# Designing a minibinder against a Paracoccaceae tail terminator

The starting design is a 71-residue helical minibinder that lies against a tail terminator protein from Paracoccaceae, mainly across its strands. The target sequence may represent a single domain.

Target: MTHYRTAYRNAVKDAIAGDAAFGDFTFLPAWSQKIDPSQLPVFGVATPSEGSSRQGGDTVHRVTTVRVAMKVVEAGDIEAELDDLSFDIEALVLPVLEPLSHIVELNSTATSTEAGGERKTGTLVMDFSVTRFTDAGNAT

Starting design: SARERLYRILSKIIYLLWLKVMEYKNDPEMKAVYVSMLEFMGALAEENRKNGYLSEENYKQLMLPVRAGIN

Computed backbone of the complex, before any changes:
């Protein structure tokens, strides 16, 4: 039996890792603020929060945040690279979460860059909202 | 597949109707309208399950928001 949040993370991880555009990316099972530059490019998938409310008929309405995080190094236009990555991630993630939920939406995209000598480091974080109902006391 | 597409369509319609039931939770007349629509969608899902157009798993998933909104 697989927890539905685990199913979300696995579906997203497999979609990204299986795409040619991300062939050089390393999946990090535990995302860290301190990522060694020699490990880049990397990505991680998390479910950091969920809102839930009890409904009629012994059911629970659940809205789960699914977070995709990426960190890359780019010598050229880092902002354009992050834009391209976000486009690819949106196109990969929405279709694999759709069958696992009633509705999925991209809620936010955040980027940041840091000086790194000749090459810049960019971070991309994308939060998707995934809605599901479960029976009370059942997380499958 | 046709089964997966039907499931996706019904899932979105049912969720949107559930949202309407919640929107009108303090308006009994309007709420009753959307509850009736959810009941119809539940019956439709059951008919499609009986006819083999929905799997048992998909039917079960569709009926969760139906139960949530009706009760």

The binder's first helix runs past target Glu98, His102 and Phe133, while its third helix and tail reach the Gln55–Thr59 turn and Phe133–Asp135. All structures and binding effects described here are predicted by computation, not measured in a laboratory. Each variant is built from, and compared with, the working design, meaning the best one so far.

## 1. What do R3Q and R8I do in the first helix?

Result: Predicted binding is improved, and both replacements enter the working design. Binder position 3 has no stable target contact before or after. Arg8 touched only target Glu98, whereas Ile8 also reaches Pro99, whose ring plausibly suits a nonpolar neighbor. Binder Glu4 gains contact with Pro99, and Tyr7 a hydrogen bond to the target's Ser101 backbone. This variant alone cannot apportion the credit.

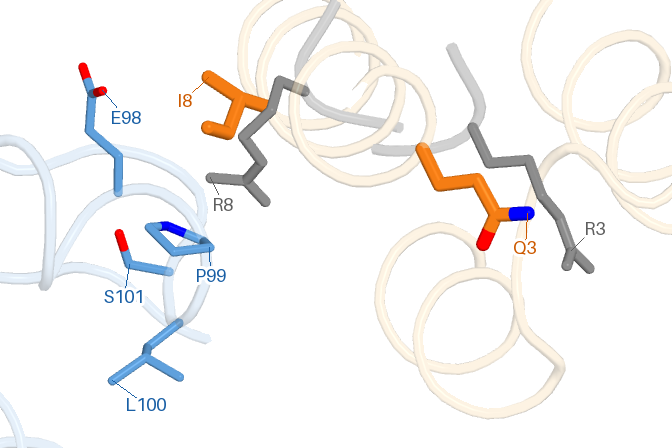
R8I and R3Q with target Glu98, Pro99, Leu100 and Ser101 (old side chains gray, new ones orange, target residues blue). In every panel, a dashed line is a polar contact in that particular model; some don't hold up in repeat predictions, and the text doesn't count them.

## 2. How does Y15H affect the center of the interface?

Result: The replacement is predicted to be strongly deleterious. Binder Tyr15 hydrogen-bonds to target His61 and nestles among His102, Ile103, Thr131 and Phe133. Histidine loses both the bond and the Phe133 contact, suggesting that its smaller, more polar ring cannot span this site.

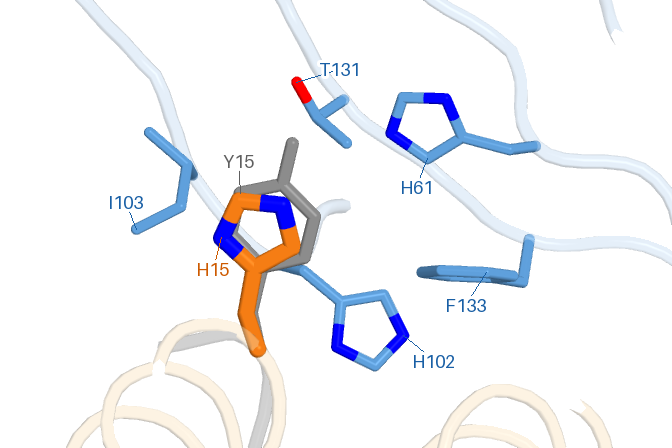
Y15H with target His61, His102, Ile103, Thr131 and Phe133.

## 3. What happens with L64I in the third helix?

Result: Predicted affinity decreases. Binder Leu64 lies against target Phe133, Thr134 and Asp135, and isoleucine trades Asp135 for Thr59. Binder Arg67 also loses its hydrogen bond to the target's Gly57 backbone. Branching close to the main chain may fit less well here.

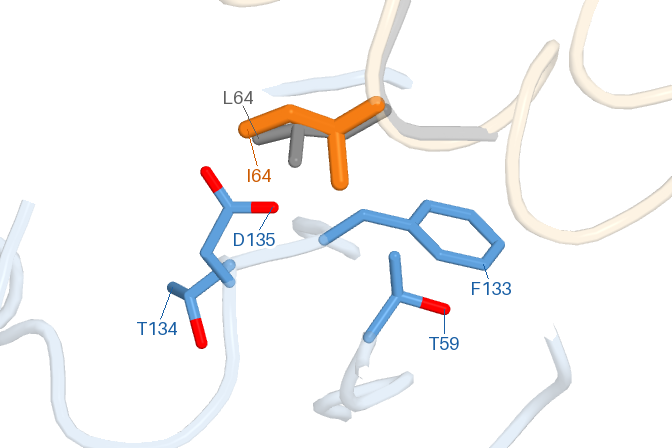
L64I with target Thr59, Phe133, Thr134 and Asp135.

## 4. What is the effect of Y15L?

Result: This replacement is expected to hurt. Binder Leu15 keeps tyrosine's contacts with target His102, Ile103, Thr131 and Phe133, but cannot hydrogen-bond to His61. Since histidine loses Phe133 as well and fares worse still, both nonpolar coverage and the hydroxyl's bond probably matter.

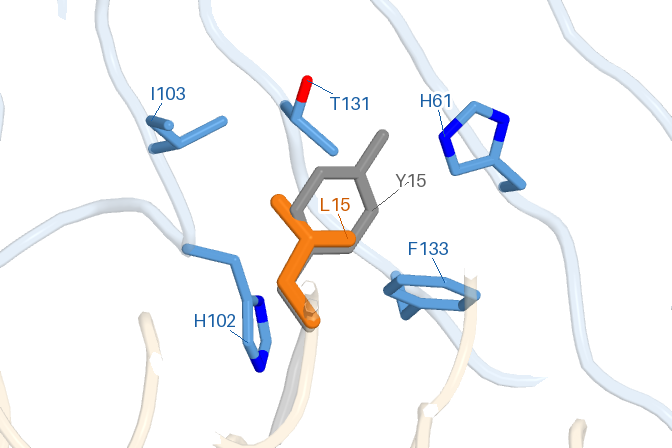
Y15L with target His61, His102, Ile103, Thr131 and Phe133.

## 5. What does E4D do near the binder's N-terminus?

Result: Predicted binding is essentially unchanged, so the working design keeps Glu4. The shorter aspartate retains the charge but no longer holds contact with target Pro99. That peripheral contact apparently contributes little.

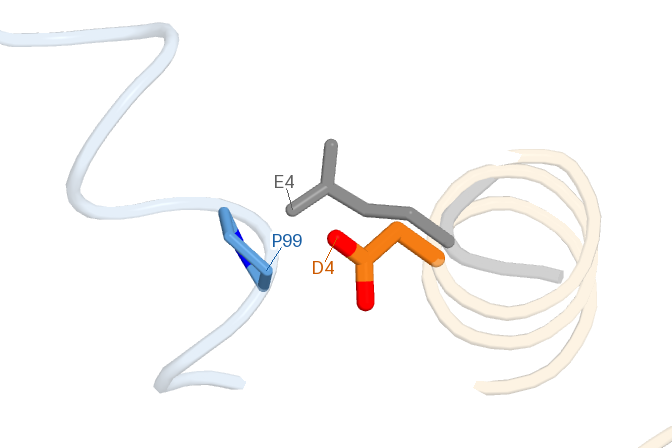
E4D with target Pro99.

## 6. How does A68Y affect the end of the third helix?

Result: It is predicted to be deleterious. Binder Ala68 touches target Gln55 and Phe133. Tyrosine adds Arg54, Thr59 and His61, plus a hydrogen bond to the Gln55 backbone. However, binder Trp18 loses target Gln55, Leu64 loses Asp135, and Arg67 loses its bond to Gly57. The large ring seems to gain contacts by crowding its neighbors.

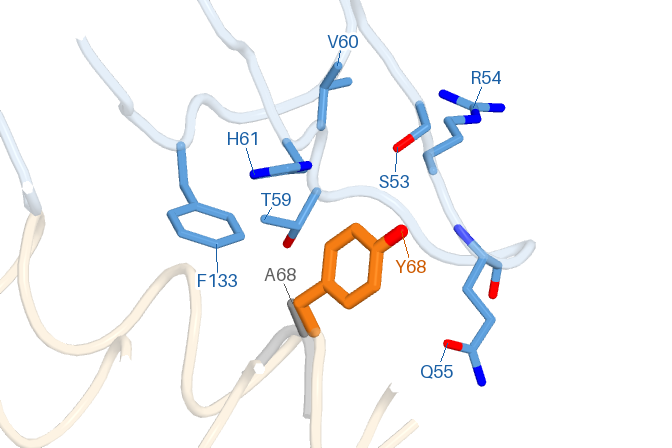
A68Y with target Arg54, Gln55, Thr59, His61 and Phe133.

## 7. What happens with S11A in the first helix?

Result: Predicted affinity increases, and Ala11 joins the working design. Like serine, it rests against target His102 with a backbone hydrogen bond, so the contacts do not explain the gain. Alanine may help by favoring the helix, or by sparing a hydroxyl from burial.

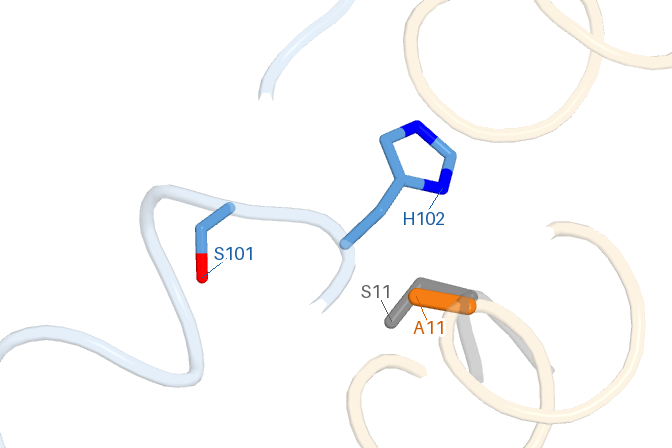
S11A with target Ser101 and His102.

## 8. What do Y7F and E57I do together?

Result: The pair is predicted to be neutral and is not kept. Binder Phe7 stays against target Pro99 but lacks tyrosine's hydrogen bond to the Ser101 backbone. Binder position 57, in the third helix, has no lasting target contact either way. The hydroxyl looks dispensable, unless the two replacements offset each other.

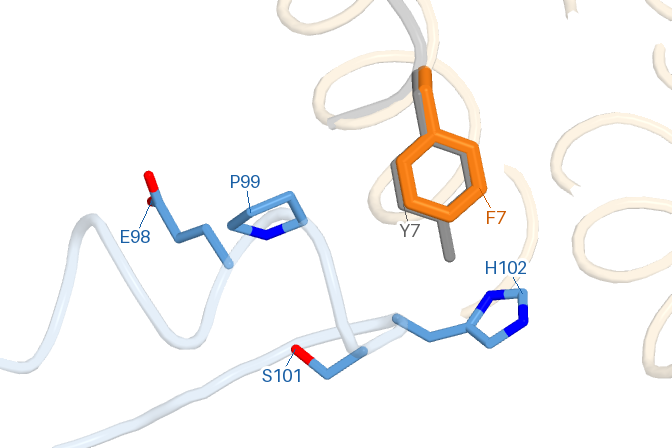
Y7F with target Glu98, Pro99, Ser101 and His102.

## 9. What is the effect of I8R, a return to the starting residue?

Result: Predicted binding is reduced. Binder Arg8 forms a salt bridge with target Glu98 but gives up isoleucine's contact with Pro99, which binder Glu4 also loses. Nonpolar contact appears more useful here than an added charge pair, suggesting that R8I contributed to the gain in variant 1.

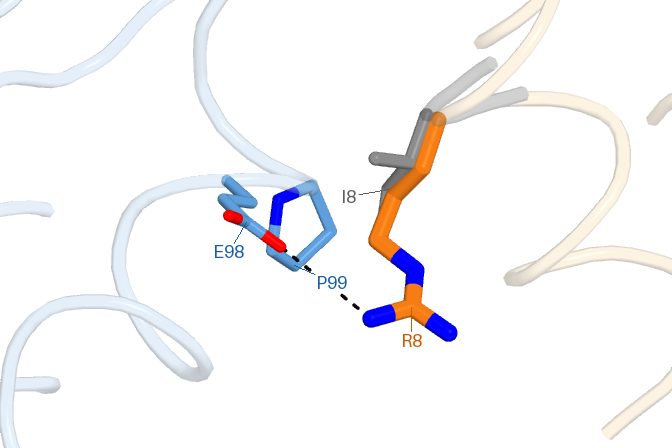
I8R with target Glu98 and Pro99.

## 10. How does A11E affect the first helix?

Result: Predicted affinity decreases sharply. Binder Glu11 still touches and hydrogen-bonds to target His102. Yet binder Glu4 and Tyr7 both lose target Pro99, and Tyr7 loses its bond to Ser101. The longer side chain probably pushes the start of the helix away.

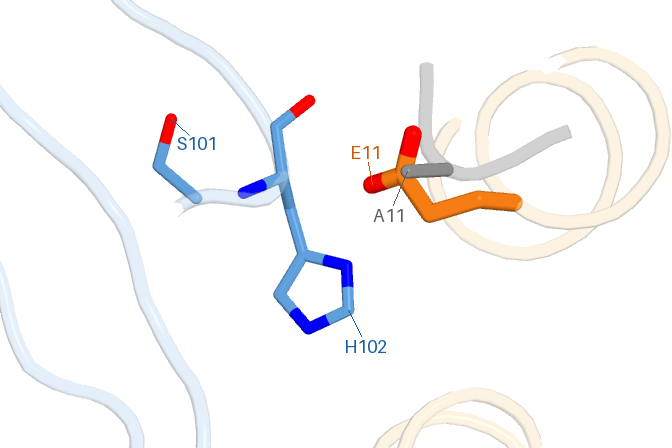
A11E with target Ser101 and His102.

## 11. What happens when Y7D is paired with K12G?

Result: The combination is expected to hurt greatly. Binder Asp7 only grazes target Pro99 and lacks tyrosine's bond to Ser101. Binder Gly12 merely brushes target His102, without lysine's salt bridge to Glu98, and glycine may also loosen the helix. Either replacement, or both, could be responsible.

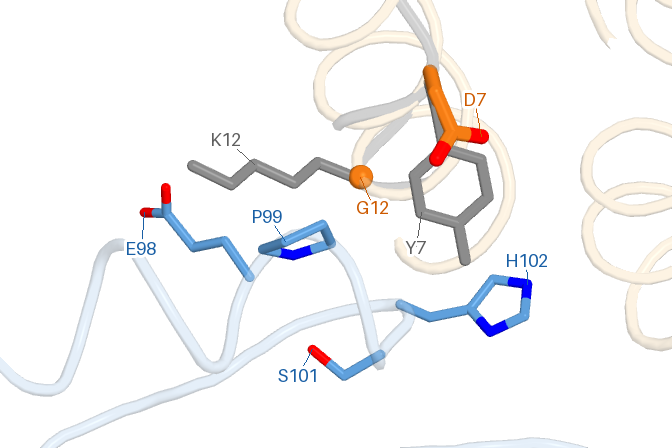
Y7D and K12G with target Glu98, Pro99, Ser101 and His102.

## 12. What do K12D and L64Y do together?

Result: Predicted binding is reduced. Binder Asp12 loses the salt bridge to target Glu98 and brings a like charge to that region. Binder Tyr64 keeps leucine's contacts with target Phe133 and Thr134, adds Thr59 and hydrogen-bonds to Asp135. Meanwhile, the salt bridge to Asp135 passes from binder Arg67 to Lys60. The new contacts evidently bring no net gain, though neither replacement can be blamed alone.

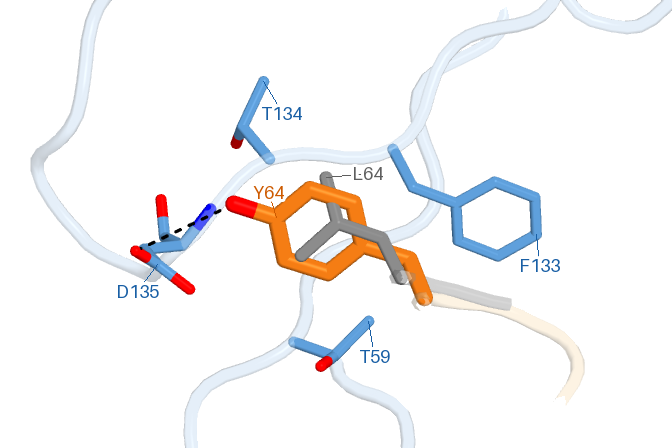
L64Y with target Thr59, Phe133, Thr134 and Asp135.

## 13. What is the effect of A68V?

Result: It is predicted to be neutral, and Ala68 stays. Valine keeps target Gln55 and exchanges Phe133 for Thr59, so this site seems to tolerate modest growth, though not tyrosine. Binder Arg67 loses its links to target Gly57 and Asp135, and the contacts do not show why this carries no clear cost.

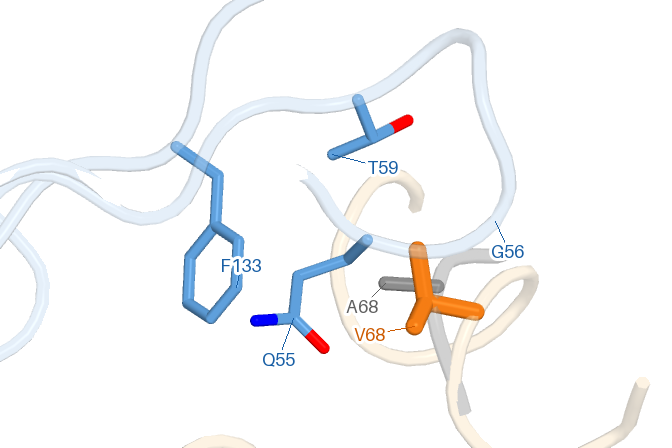
A68V with target Gln55, Gly56, Thr59 and Phe133.

## 14. What does A11P do in the first helix?

Result: The replacement is predicted to be highly deleterious. Binder Pro11 still touches target His102, but the backbone hydrogen bond disappears. Binder Glu4 and Tyr7 lose their hold around target Pro99 and Ser101. Proline lacks an amide hydrogen and probably distorts the helix.

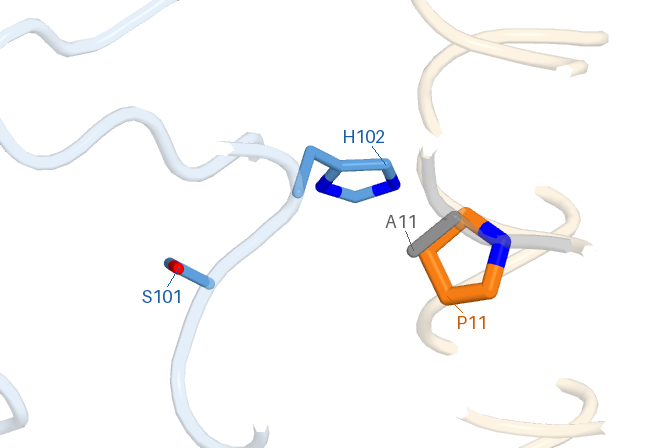
A11P with target Ser101 and His102.

## 15. What happens with A11K at the same position?

Result: Predicted binding is greatly reduced. Binder Lys11 reaches beyond target His102 to hydrogen-bond with the backbones of Glu98 and Ser101, but binder Glu4 and Tyr7 again lose their contacts. Because glutamate has a similar effect, size is a likelier problem than the sign of the charge.

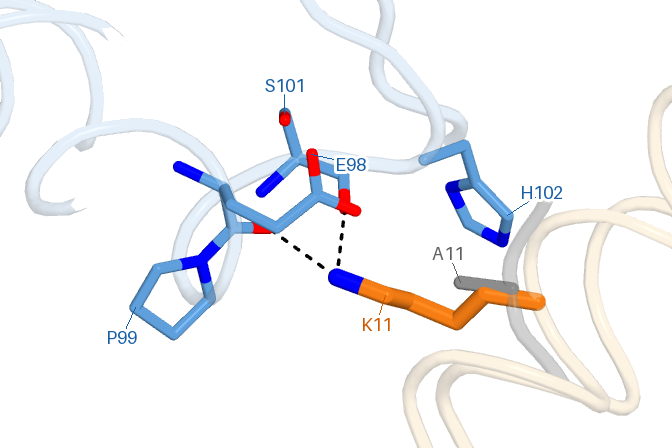
A11K with target Glu98, Pro99, Ser101 and His102.

## 16. What is the effect of E29K in the second helix?

Result: It is predicted to be beneficial, and Lys29 enters the working design. Neither residue makes a stable target contact. Elsewhere, binder Leu64 regains target Asp135 and Ala11 loses its backbone bond to His102, shifts that do not explain the gain. The charge reversal might act at long range on the acidic target, or within the binder's own fold.

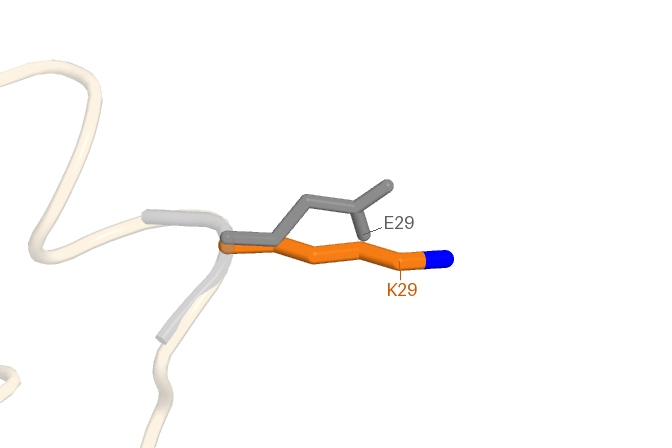
E29K, with no target residue near enough to be drawn.

## 17. How does Q61E affect the third helix?

Result: Predicted affinity decreases. In the working design, binder Gln61 lies against target His102 and Arg132, and hydrogen-bonds to Arg132 and the Phe133 backbone. Glutamate keeps a main-chain bond to His102 and forms a salt bridge with Arg132, but loses the rest. Glutamine's amide can both donate and accept hydrogen bonds, which probably suits this site better than a carboxylate.

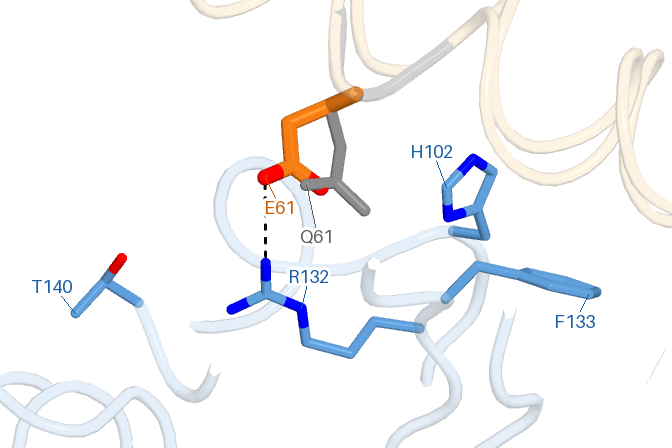
Q61E with target His102, Arg132, Phe133 and Thr140.

## 18. What does R67L do near the target's turn?

Result: This replacement is expected to hurt. Binder Arg67 hydrogen-bonds to the target's Gly57 backbone and forms a salt bridge with Asp135, whereas leucine only skims Gly56 and Gly57. This polar edge seems to prefer a long, charged side chain, although variant 13 suggests that those particular bonds are not indispensable.

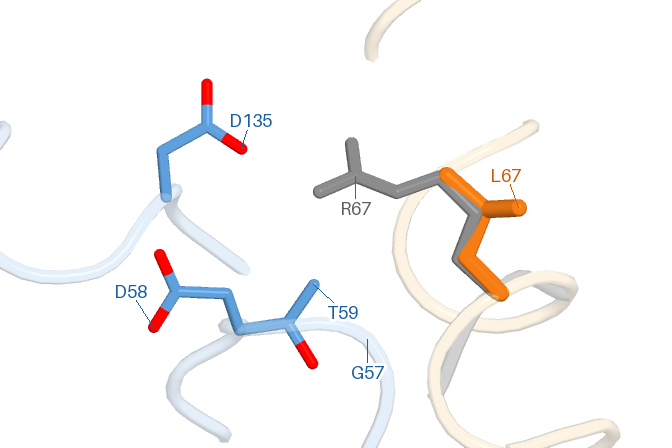
R67L with target Gly57, Asp58, Thr59 and Asp135.

## 19. What happens when I8A is paired with Q61L?

Result: Predicted binding is reduced, and neither replacement is kept. Binder Ala8 loses target Pro99 and scarcely reaches Glu98. Binder Leu61 still lies against target His102 and Arg132, but lacks glutamine's hydrogen bonds to Arg132 and Phe133. Both losses echo variants 9 and 17, but their shares cannot be separated.

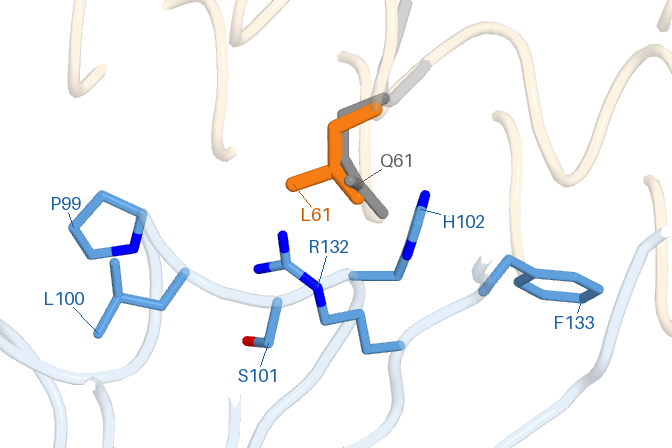
Q61L with target His102, Arg132 and Phe133.

## Which design is best overall?

Variant 16 is the best, carrying R3Q, R8I, S11A and E29K. Its predicted binding is greatly improved over the starting design, and its interface is modelled with confidence.

Final design: SAQERLYIILAKIIYLLWLKVMEYKNDPKMKAVYVSMLEFMGALAEENRKNGYLSEENYKQLMLPVRAGIN

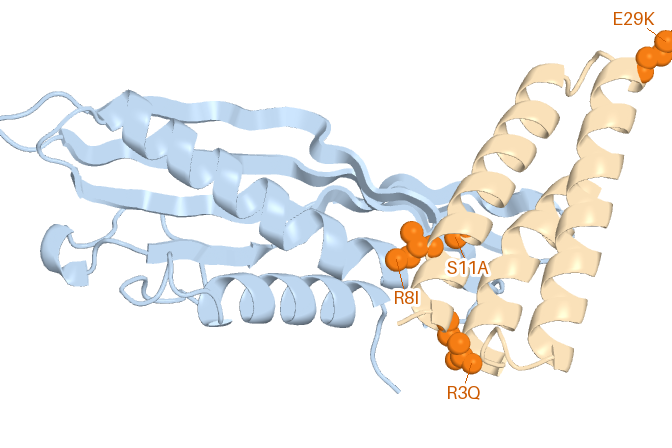
The whole final complex, with the target pale blue, the binder pale orange and side chains that differ from the start as orange spheres.

## What does this target want from a binder?

At the center, the predictions favor binder Tyr15, which covers target His102, Ile103, Thr131 and Phe133 while hydrogen-bonding to His61. Binder Trp18 and Pro65 also lie against target Phe133, but their importance is untested.

Along the first helix, they favor a small alanine at position 11 and a nonpolar isoleucine at position 8, beside target Pro99. An aromatic residue at binder position 7 and a lysine at 12, facing target Glu98, appear useful, though the evidence comes only from paired replacements.

In the third helix, they favor Gln61 for hydrogen bonds to target Arg132 and Phe133, Leu64 for its fit against Phe133, Arg67 near target Asp135, and a small side chain at position 68. Away from the interface, they prefer lysine to glutamate at binder position 29.

The predictions argue against long side chains or proline at binder position 11, histidine or leucine at 15, and a bulky ring at 68. Extra hydrogen bonds and salt bridges are not expected to help when they come at the cost of the surrounding fit.